Substitutions in an antibody Fv modelled against Maribacter thioredoxin

The target is thioredoxin from Maribacter, possibly a single domain of the protein: MKKSFKKNIGSDIPSLVHFYANWCTPCKLMTPILEQIEEEMGESLNVVEIDVEAKKKLARRYKIKSLPTLLIFKNGEPLWRQSGMIQKDDIKKAIIEFT

The starting Fv, with each chain numbered sequentially, is: VH: EVQLVESGGGLVKPGGSLRLSCAASGYTYRFYAIHWVRQAPGKGLEWIGYILSDGSLIHYNEKFKTRFTISVDKAKNSAYLQMNSLRAEDTAVYYCTRETLQIGGEFYWGQGTLVTVSS VL: DIQMTQSPSSLSASVGDRVTITCRASEDIFDFLAWYQQKPGKVPKLLIYDASNLQTGVPSRFSGTGSGTDYTLTISSLQPEDVATYFCQQNDYGPLTFGQGTKLEIK

Backbone model:
């Protein structure tokens, strides 16, 4: 992650945040899906990956109890949450709803 | 400004059931946790559980899990506590409280509703 | 369950005194600790969240410190309106737990 979590989620642009762990096999399948979405949406979306083992306090703040979990933020506010695997198109629909 | 109002308290006989409501009004964030907490007369606070505002996650205090059920109705911006098989020791003021899940998180409390379990 | 041990259980002090109340958690709670004030017949009022952050509208004489397992609430100069029961609450990943409370009275 290149930028601080606070800076990313405070943006006027939606931030798609993926909570993961290295031991989470489904999370590894999510990463290329998120990379495709990031490439397709360019400057219209921030994509942030959060390792819950490295950022335990942050994961606890947002009550991350299962992995993978995706959140969409805008202007510091969580707007959408999905636990478990989800199809690329459904993620994109969620982003568009909060654009 | 979010305001929380609990309702549904009253007198109930042992073994009975009661459903408490927690209605939120005013502007709210789309996503937050609603907790239920109780306080017996002259005692400290006891956490019952929480539910996320979208219903996606519920977490109970194991003490209550078999008798109490937490739920949410997104359309009514309301949360509920269903209490079954009530006992005298369940007599308490029941509060709902909202935990914001944004940076800087805040807690907002309702006024509480009294449940009395007595024969 | 994470147990919260609060001390003292009761305290008498004079107006203007510095008052400290402590909570000890049975394990690390990662600063997810809140302090509450409750007056008889009233709802609990949040004073401090995340161990050290003052809630909006709370007088600056209240402060929280600590980390890991040990946390302290301080009232820098006790006022007559501070007569209440104070308790801590952990909001960690597991079940929430509360300290048993400290009853604060004016001499």
């Amino acid at each position: 992650m290149k930028k601080s979590f606070k800076k990313n989620i405070g943006s006027d642009i939606p931030s798609l945040v993926h909570f993961y762990a290295n031991w989470c096999t489904p999370c590894k399948l999510m990463t290329p899906i998120l990379e495709q979405i990031e490439e397709e949406m360019g400057e219209s979306l921030n994509v942030v990956e959060i390792d819950v083992e490295a950022k335990k306090k942050l994961a606890r703040r947002y009550k991350i109890k299962s992995l993978p979990t995706l959140l969409i933020f805008k202007n510091g506010e969580p707007l959408w949450r999905q636990s478990g695997m989800i199809q690329k198109d459904d993620i994109k629909k969620a982003i568009i709803e909060f654009t | 400004e979010v305001q929380l109002v609990e309702s549904g308290g009253g007198l109930v006989k042992p073994g009975g059931s009661l459903r408490l409501s927690c209605a939120a009004s005013g502007y709210t964030y789309r996503f937050y946790a609603i907790h239920w907490v109780r306080q017996a007369p002259g005692k400290g606070l006891e956490w019952i559980g929480y539910i996320l505002s979208d219903g996606s996650l519920i977490h109970y205090n194991e003490k209550f899990k078999t008798r109490f059920t937490i739920s949410v109705d997104k359309a009514k911006n309301s949360a509920y506590l269903q209490m079954n098989s009530l006992r005298a020791e369940d007599t308490a003021v029941y509060y709902c409280t909202r935990e914001t899940l944004q940076i800087g998180g805040e807690f907002y409390w309702g006024q509480g509703t009294l449940v009395t379990v007595s024969s | 369950d994470i147990q919260m041990t609060q001390s003292p259980s009761s305290l008498s002090a004079s107006v203007g005194d510095r008052v400290t109340i402590t909570c000890r958690a049975s394990e690390d709670i990662f600063d997810f600790l809140a302090w509450y004030q409750q007056k008889p017949g009233k709802v609990p009022k949040l004073l401090i969240y995340d161990a050290s952050n003052l809630q909006t509208g709370v007088p600056s004489r209240f402060s929280g410190t600590g980390s890991g397992t040990d946390y302290t609430l301080t009232i820098s100069s006790l006022q007559p309106e501070d007569v209440a029961t104070y308790f801590c609450q952990q909001n960690d990943y597991g079940p929430l737990t509360f300290g048993q409370g400290t009853k604060l009275e004016i001499k």

All structures here are computed, so every effect on binding is a prediction rather than a measurement.

With heavy-chain His35→Trp, the predicted association with the target deteriorates. His35, in CDR-H1, has no steady target contact, and the much larger tryptophan only grazes target Lys63. Light-chain Tyr93 gains packing on that lysine, so the contacts alone do not explain the decline. The starting design remains the template, the best design so far, on which the next variant is built.

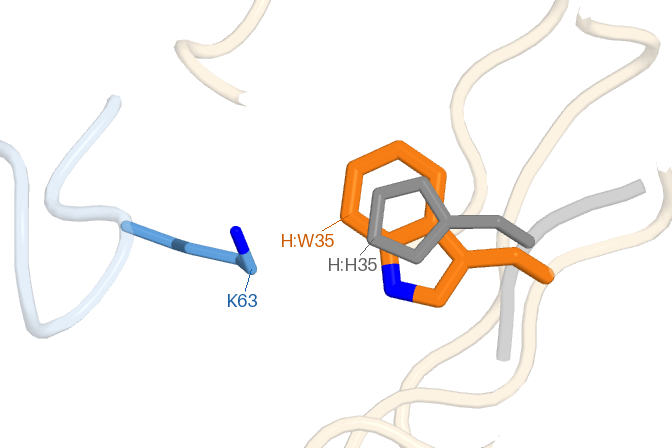
Heavy-chain His35→Trp beside target Lys63, with the old side chain in gray, the new one in orange and target residues in blue. Only one of the repeated predictions is pictured each time, with dashes for its possible hydrogen bonds; the text follows the consensus of the predictions, so the two can differ.

Owing to heavy-chain Leu101→Glu and light-chain Tyr93→Asn, the modelled complex weakens sharply. In the template, Leu101 of CDR-H3 rests against target Tyr62, while Tyr93 of CDR-L3 lies on target Arg60, Ile64 and Lys65 and hydrogen-bonds to the backbone of the latter two. The variant has no reliable binding geometry. Both substitutions trade broad packing surface for a polar group, a plausible cost, but their effects cannot be separated. Neither is kept.

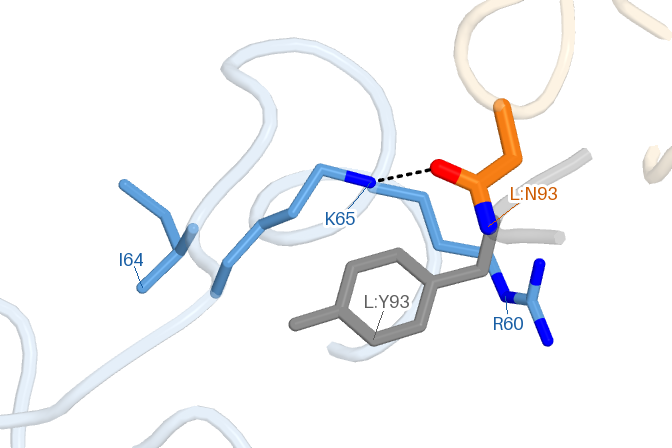
Light-chain Tyr93→Asn with target Arg60, Ile64 and Lys65.

If heavy-chain Phe31→Leu is engineered into this binder, the target is expected to find it a tighter partner. The phenylalanine, in CDR-H1, contacts target Pro78 and Arg81, whereas leucine settles along Pro78, Leu79 and Trp80. A branched aliphatic side chain probably follows this stretch of strand more closely than a rigid ring can. Leu31 enters the template.

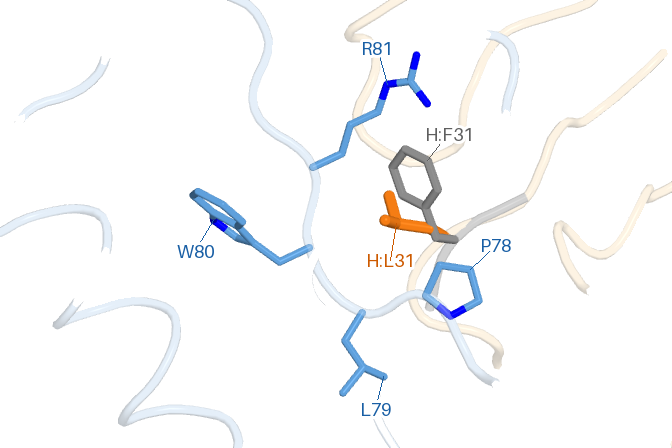
Heavy-chain Phe31→Leu with target Pro78, Leu79, Trp80 and Arg81.

With heavy-chain Tyr29→Arg and light-chain Phe30→Leu, the computed association deteriorates greatly. The template sets Tyr29 against target Glu77 and Phe30, in CDR-L1, against target Arg60. An arginine near a glutamate looks attractive on paper, yet the variant cannot be placed on the target with confidence, so there is no evidence of a salt bridge. Losing either ring could be responsible, and the template stays as it is.

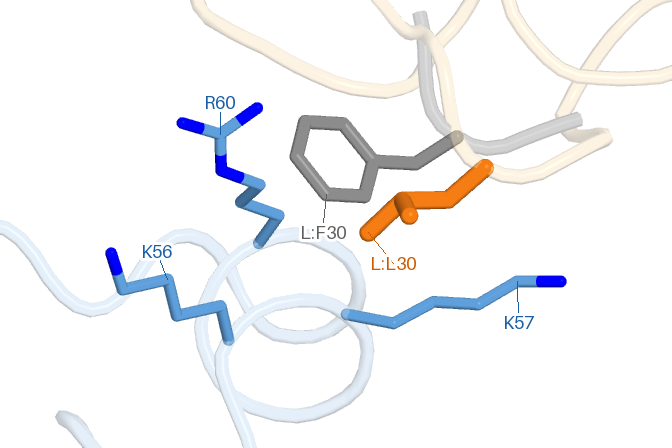
Light-chain Phe30→Leu, overlaid on the template's pose, with target Lys56, Lys57 and Arg60.

Owing to heavy-chain Gly104→Asp and light-chain Phe30→Asp, the complex is predicted to be neither stronger nor weaker to any clear degree. Gly104 only brushes target Arg61, and its replacement finds no steady partner. Asp30 gives up the ring's contact with target Arg60 and lies against Lys57, while light-chain Tyr93 loses its hydrogen bond to target Ile64. An acid beside this basic helix may offset the lost packing. The variant is not adopted.

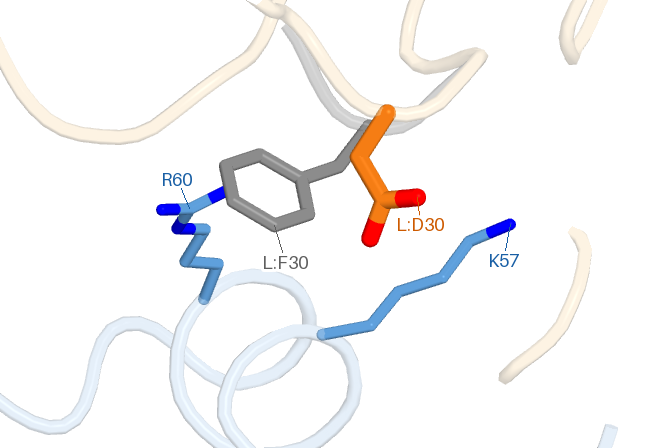
Light-chain Phe30→Asp with target Lys57 and Arg60.

If heavy-chain Tyr29→Leu and Leu31→Lys are introduced, the target is predicted to find the binder a far looser partner. These positions cover the target strand from Glu77 to Trp80 in the template, and the variant yields no trustworthy pose. A charged lysine is probably ill suited to the largely nonpolar site of Leu31, although removing the Tyr29 ring may matter as well. Both are discarded.

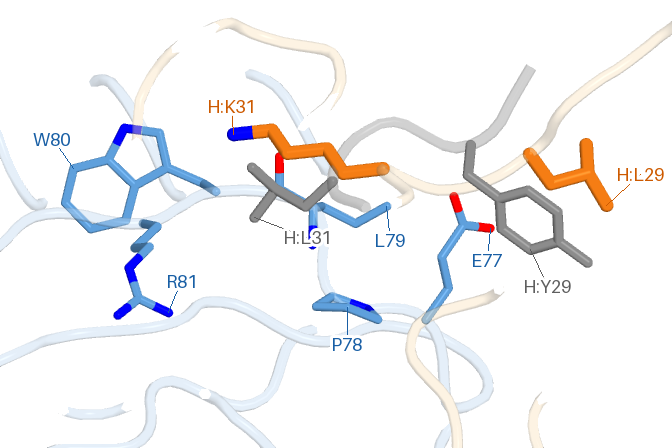
Heavy-chain Leu31→Lys and Tyr29→Leu, overlaid on the template's pose, with target Glu77, Pro78, Leu79, Trp80 and Arg81.

With heavy-chain Ile103→Trp and light-chain Tyr93→Gln, the modelled association deteriorates. Ile103, in CDR-H3, contacts target Phe5 and Lys6 in the current template, and tryptophan extends that reach to Ile9 and Leu58. Gln93, however, only skims target Arg60 and Lys65, losing the tyrosine's packing and its hydrogen bond to the Ile64 backbone. Heavy-chain His59 also loses its hydrogen bond to target Lys65. The losses around this target loop may outweigh the added contact elsewhere, and the template is retained.

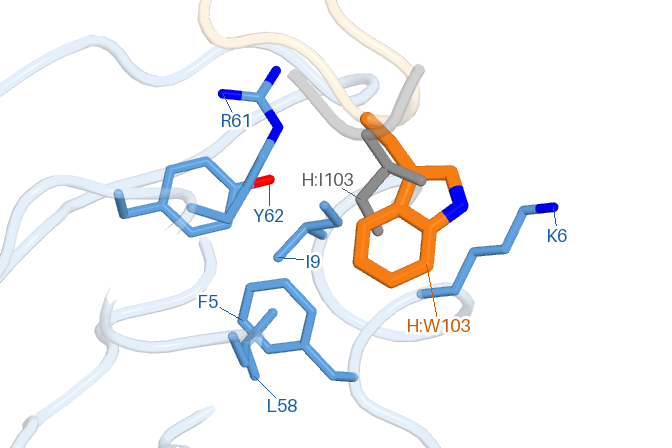
Heavy-chain Ile103→Trp with target Phe5, Lys6, Ile9, Leu58, Arg61 and Tyr62.

Owing to heavy-chain Arg30→Leu and Tyr50→Pro, the computed complex weakens severely. Arg30 normally makes a backbone hydrogen bond with target Glu77 and lies against Leu79 and Phe98, while Tyr50 of CDR-H2 packs against target Lys63. No dependable pose emerges for the variant. Leucine lacks arginine's reach, and proline both removes a ring and constrains the backbone, so either could be at fault. Neither goes forward.

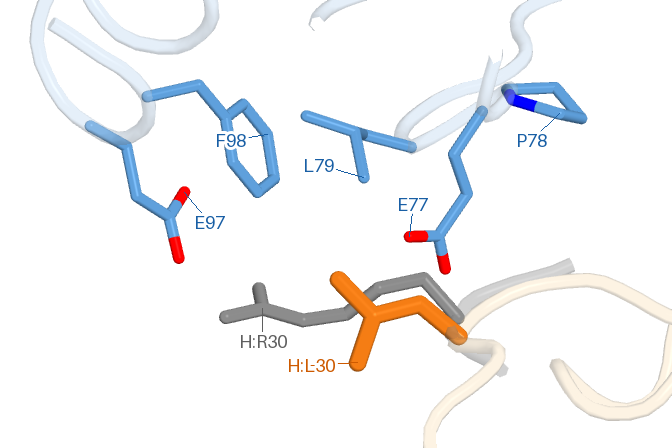
Heavy-chain Arg30→Leu with target Glu77, Pro78, Leu79, Glu97 and Phe98.

If heavy-chain Ala33→Asn is built in, the target is expected to find the binder a much looser partner. Both side chains make only glancing contact with target Lys63, and the main differences appear nearby. In CDR-H2, Tyr50, Leu52 and Leu57 lose their packing on target Lys63, Arg81 and Lys65, respectively, although light-chain Asn91 gains a backbone hydrogen bond with Lys63. The polar amide seems to unsettle its neighbours without supplying useful contact of its own. Ala33 stays.

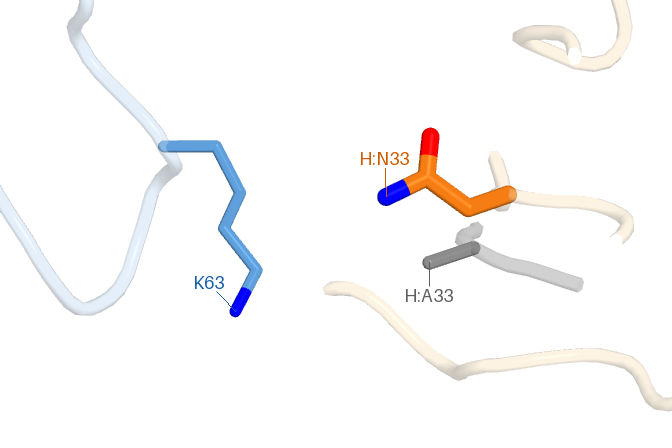
Heavy-chain Ala33→Asn beside target Lys63.

With heavy-chain Ile103→Val and light-chain Asp92→Gly, the predicted association deteriorates greatly. Valine loses the packing on target Phe5 and Lys6, merely brushing Ile9, Arg61 and Tyr62. Glycine removes the salt bridge and most of the contact that Asp92 makes with target Arg60. The hydrogen bonds from heavy-chain His59 to target Lys65 and from light-chain Tyr93 to target Ile64 also disappear. The lost charge pair is a reasonable suspect, though it is not tested alone. The template is unchanged.

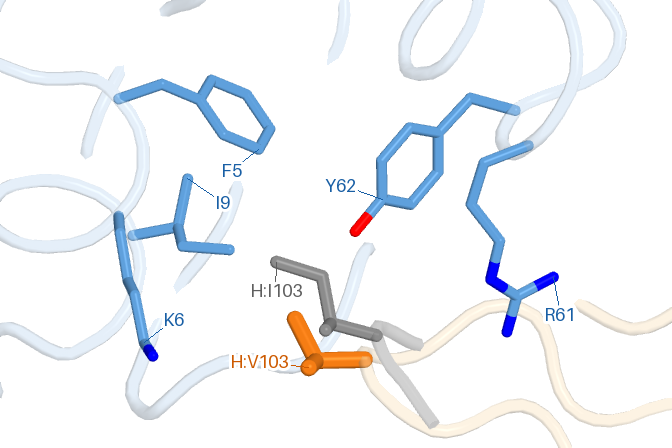
Heavy-chain Ile103→Val with target Phe5, Lys6, Ile9, Arg61 and Tyr62.

Owing to heavy-chain His59→Val and light-chain Phe30→Asp, the modelled complex shifts little in strength. Valine, in CDR-H2, cannot reproduce the histidine's hydrogen bond to target Lys65 and scarcely reaches it. Asp30 again exchanges target Arg60 for Lys57, and light-chain Tyr93 again loses its bond to target Ile64. The His59 hydrogen bond therefore looks dispensable, at least alongside Asp30. With no clear gain, the template stands.

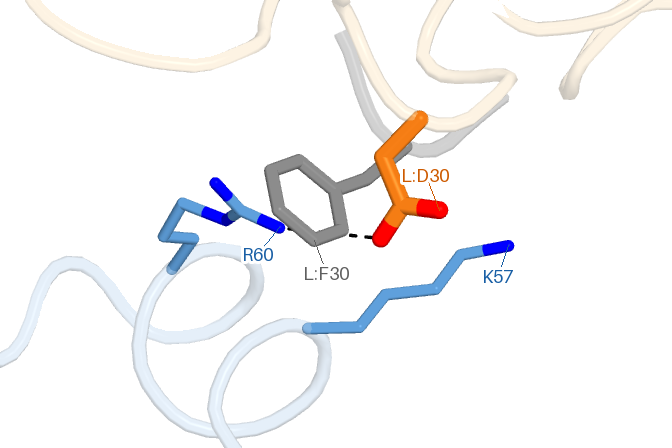
Light-chain Phe30→Asp, in the variant carrying heavy-chain Val59, with target Lys57 and Arg60.

If heavy-chain Leu57→Gln and light-chain Tyr93→Phe are engineered in, the target is predicted to find the binder a far looser partner. Leu57 and Tyr93 both pack against target Lys65 in the template, and the variant has no convincing pose. One substitution makes a nonpolar contact polar and the other removes a hydroxyl, but this pairing cannot show which matters. It is set aside.

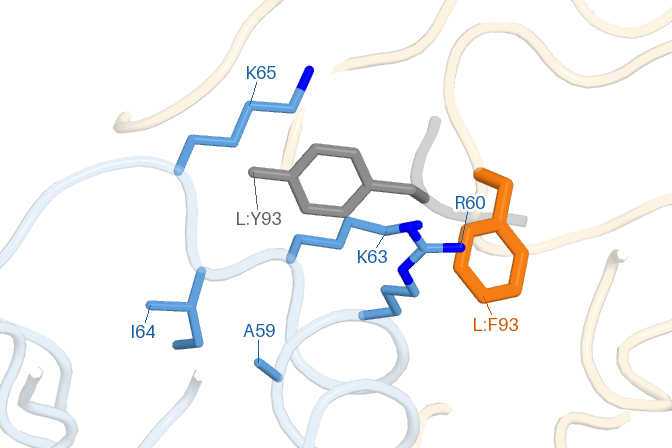
Light-chain Tyr93→Phe, overlaid on the template's pose, with target Ala59, Arg60, Lys63, Ile64 and Lys65.

With heavy-chain Ala33→Trp and light-chain Tyr93→Phe, the predicted association improves. Where alanine hardly reaches target Lys63, tryptophan packs against both Lys63 and Arg81. Phe93 gives up the tyrosine's contacts with target Ile64, including the hydrogen bond, and lies on Arg60, Lys63 and Lys65. Aromatic faces suit the long hydrocarbon stems and positive ends of such residues, which may explain the gain.

The surrounding heavy-chain contacts rearrange too. Tyr50 gains a hydrogen bond to target Lys65 as Leu57 and His59 lose their hold on it, and Leu101 moves from target Lys63 to Tyr62, adding a backbone hydrogen bond. Both substitutions enter the template, with the credit undivided. Since Phe93 is acceptable here, suspicion in the previous variant shifts toward Gln57, unless Trp33 is compensating.

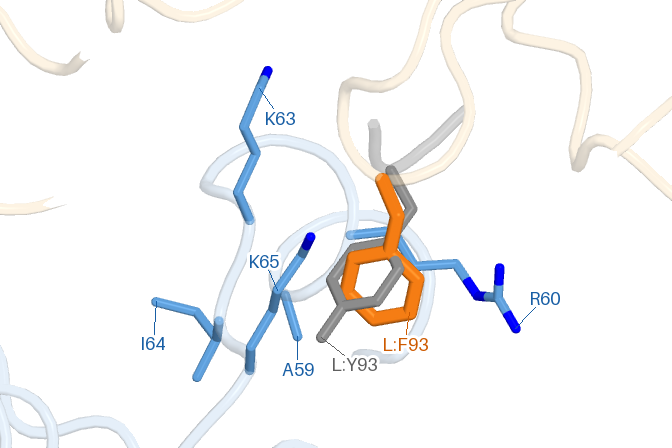
Light-chain Tyr93→Phe, in the variant carrying heavy-chain Trp33, with target Ala59, Arg60, Lys63, Ile64 and Lys65.

Owing to heavy-chain Leu31→Phe, the computed complex weakens sharply. The restored ring still contacts target Pro78, Leu79 and Trp80, but it loses the contact with Arg81 that leucine makes in this template. Heavy-chain Leu52 also comes away from Arg81, while His59 regains its bond to target Lys65. Leucine is now preferred to phenylalanine in two backgrounds, which suggests that shape matters here beyond simple hydrophobicity. Leu31 stays.

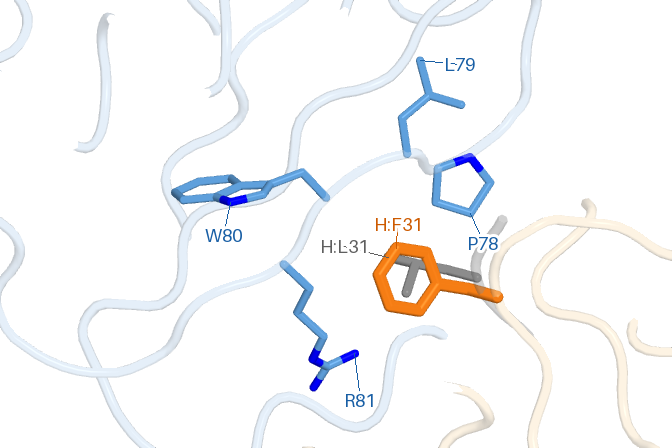
Heavy-chain Leu31→Phe with target Pro78, Leu79, Trp80 and Arg81.

If heavy-chain Leu101→Met and light-chain Phe30→Tyr are introduced, the target is expected to find the binder a tighter partner. Methionine preserves leucine's backbone hydrogen bond with target Tyr62 and its packing on Tyr62 and Pro78, and tyrosine remains against target Arg60. Heavy-chain Tyr50 loses its bond to target Lys65, and heavy-chain Ile103 its contact with target Ile9. These contacts do not account for the improvement, though a more flexible side chain at 101 may fit better. Both substitutions join the template.

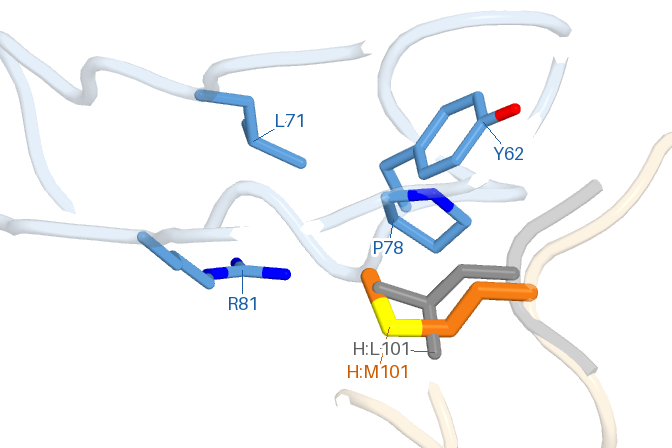
Heavy-chain Leu101→Met with target Tyr62, Leu71, Pro78 and Arg81.

With heavy-chain Leu31→Ala and light-chain Phe93→Leu, the modelled association deteriorates greatly. Alanine retains target Pro78 but no longer reaches Leu79 or Trp80. Leu93 keeps target Arg60 and Lys63 and exchanges Ile64 for Lys65, where it makes a backbone hydrogen bond. Heavy-chain Leu57 also loses its packing on target Arg81. The uncovered strand is a likely cost, though the missing ring at 93 may contribute. Neither substitution is kept.

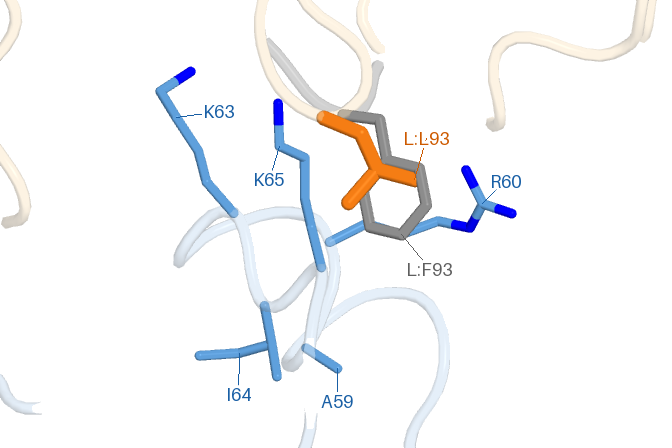
Light-chain Phe93→Leu with target Ala59, Arg60, Lys63, Ile64 and Lys65.

The best design overall carries heavy-chain Phe31→Leu, Ala33→Trp and Leu101→Met with light-chain Phe30→Tyr and Tyr93→Phe. It has a confidently modelled interface and is predicted to bind far better than the starting Fv: VH: EVQLVESGGGLVKPGGSLRLSCAASGYTYRLYWIHWVRQAPGKGLEWIGYILSDGSLIHYNEKFKTRFTISVDKAKNSAYLQMNSLRAEDTAVYYCTRETMQIGGEFYWGQGTLVTVSS VL: DIQMTQSPSSLSASVGDRVTITCRASEDIYDFLAWYQQKPGKVPKLLIYDASNLQTGVPSRFSGTGSGTDYTLTISSLQPEDVATYFCQQNDFGPLTFGQGTKLEIK

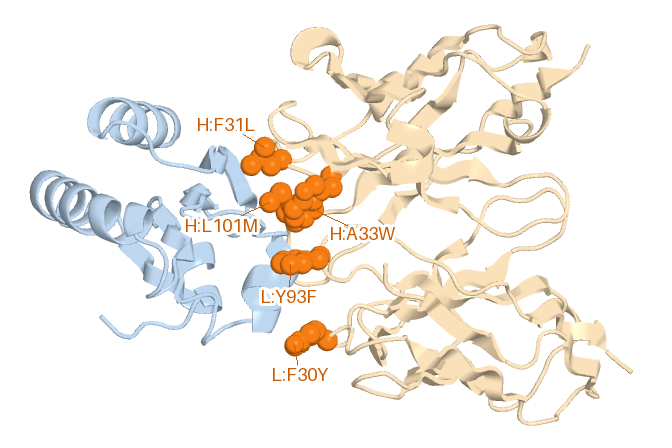
The final complex, with the target in pale blue, the binder in pale orange and side chains that differ from the start as orange spheres.

The predictions favor a binder that meets this target's basic helix and loop with acids and aromatic rings. Light-chain Asp31, Asp50 and Asp92 pair with target Lys57, Arg61 and Arg60, respectively, and heavy-chain Glu99 pairs with target Lys63. Light-chain Tyr30, Phe32 and Phe93 and heavy-chain Trp33 and Tyr50 pack against the same basic residues. Light-chain position 30 also appears to tolerate aspartate, and heavy-chain position 59 valine.

Along the target strand from Glu77 to Arg81, the best-supported preference is leucine at heavy-chain 31, flanked by Tyr29 and Arg30, with heavy-chain Leu52 and Leu57 covering Arg81. Heavy-chain 101 appears to suit a nonpolar side chain such as methionine, lying against target Tyr62 and Pro78.

On the heavy chain, the predictions argue against phenylalanine at 31, asparagine at 33 and tryptophan at 35, each tested alone. More tentatively, because the evidence comes from paired substitutions, they discourage replacing heavy-chain Tyr29, Arg30 or Tyr50, putting lysine or alanine at heavy-chain 31, making heavy-chain 57 or 101 polar, and giving up the acid at light-chain 92 or the ring at light-chain 93.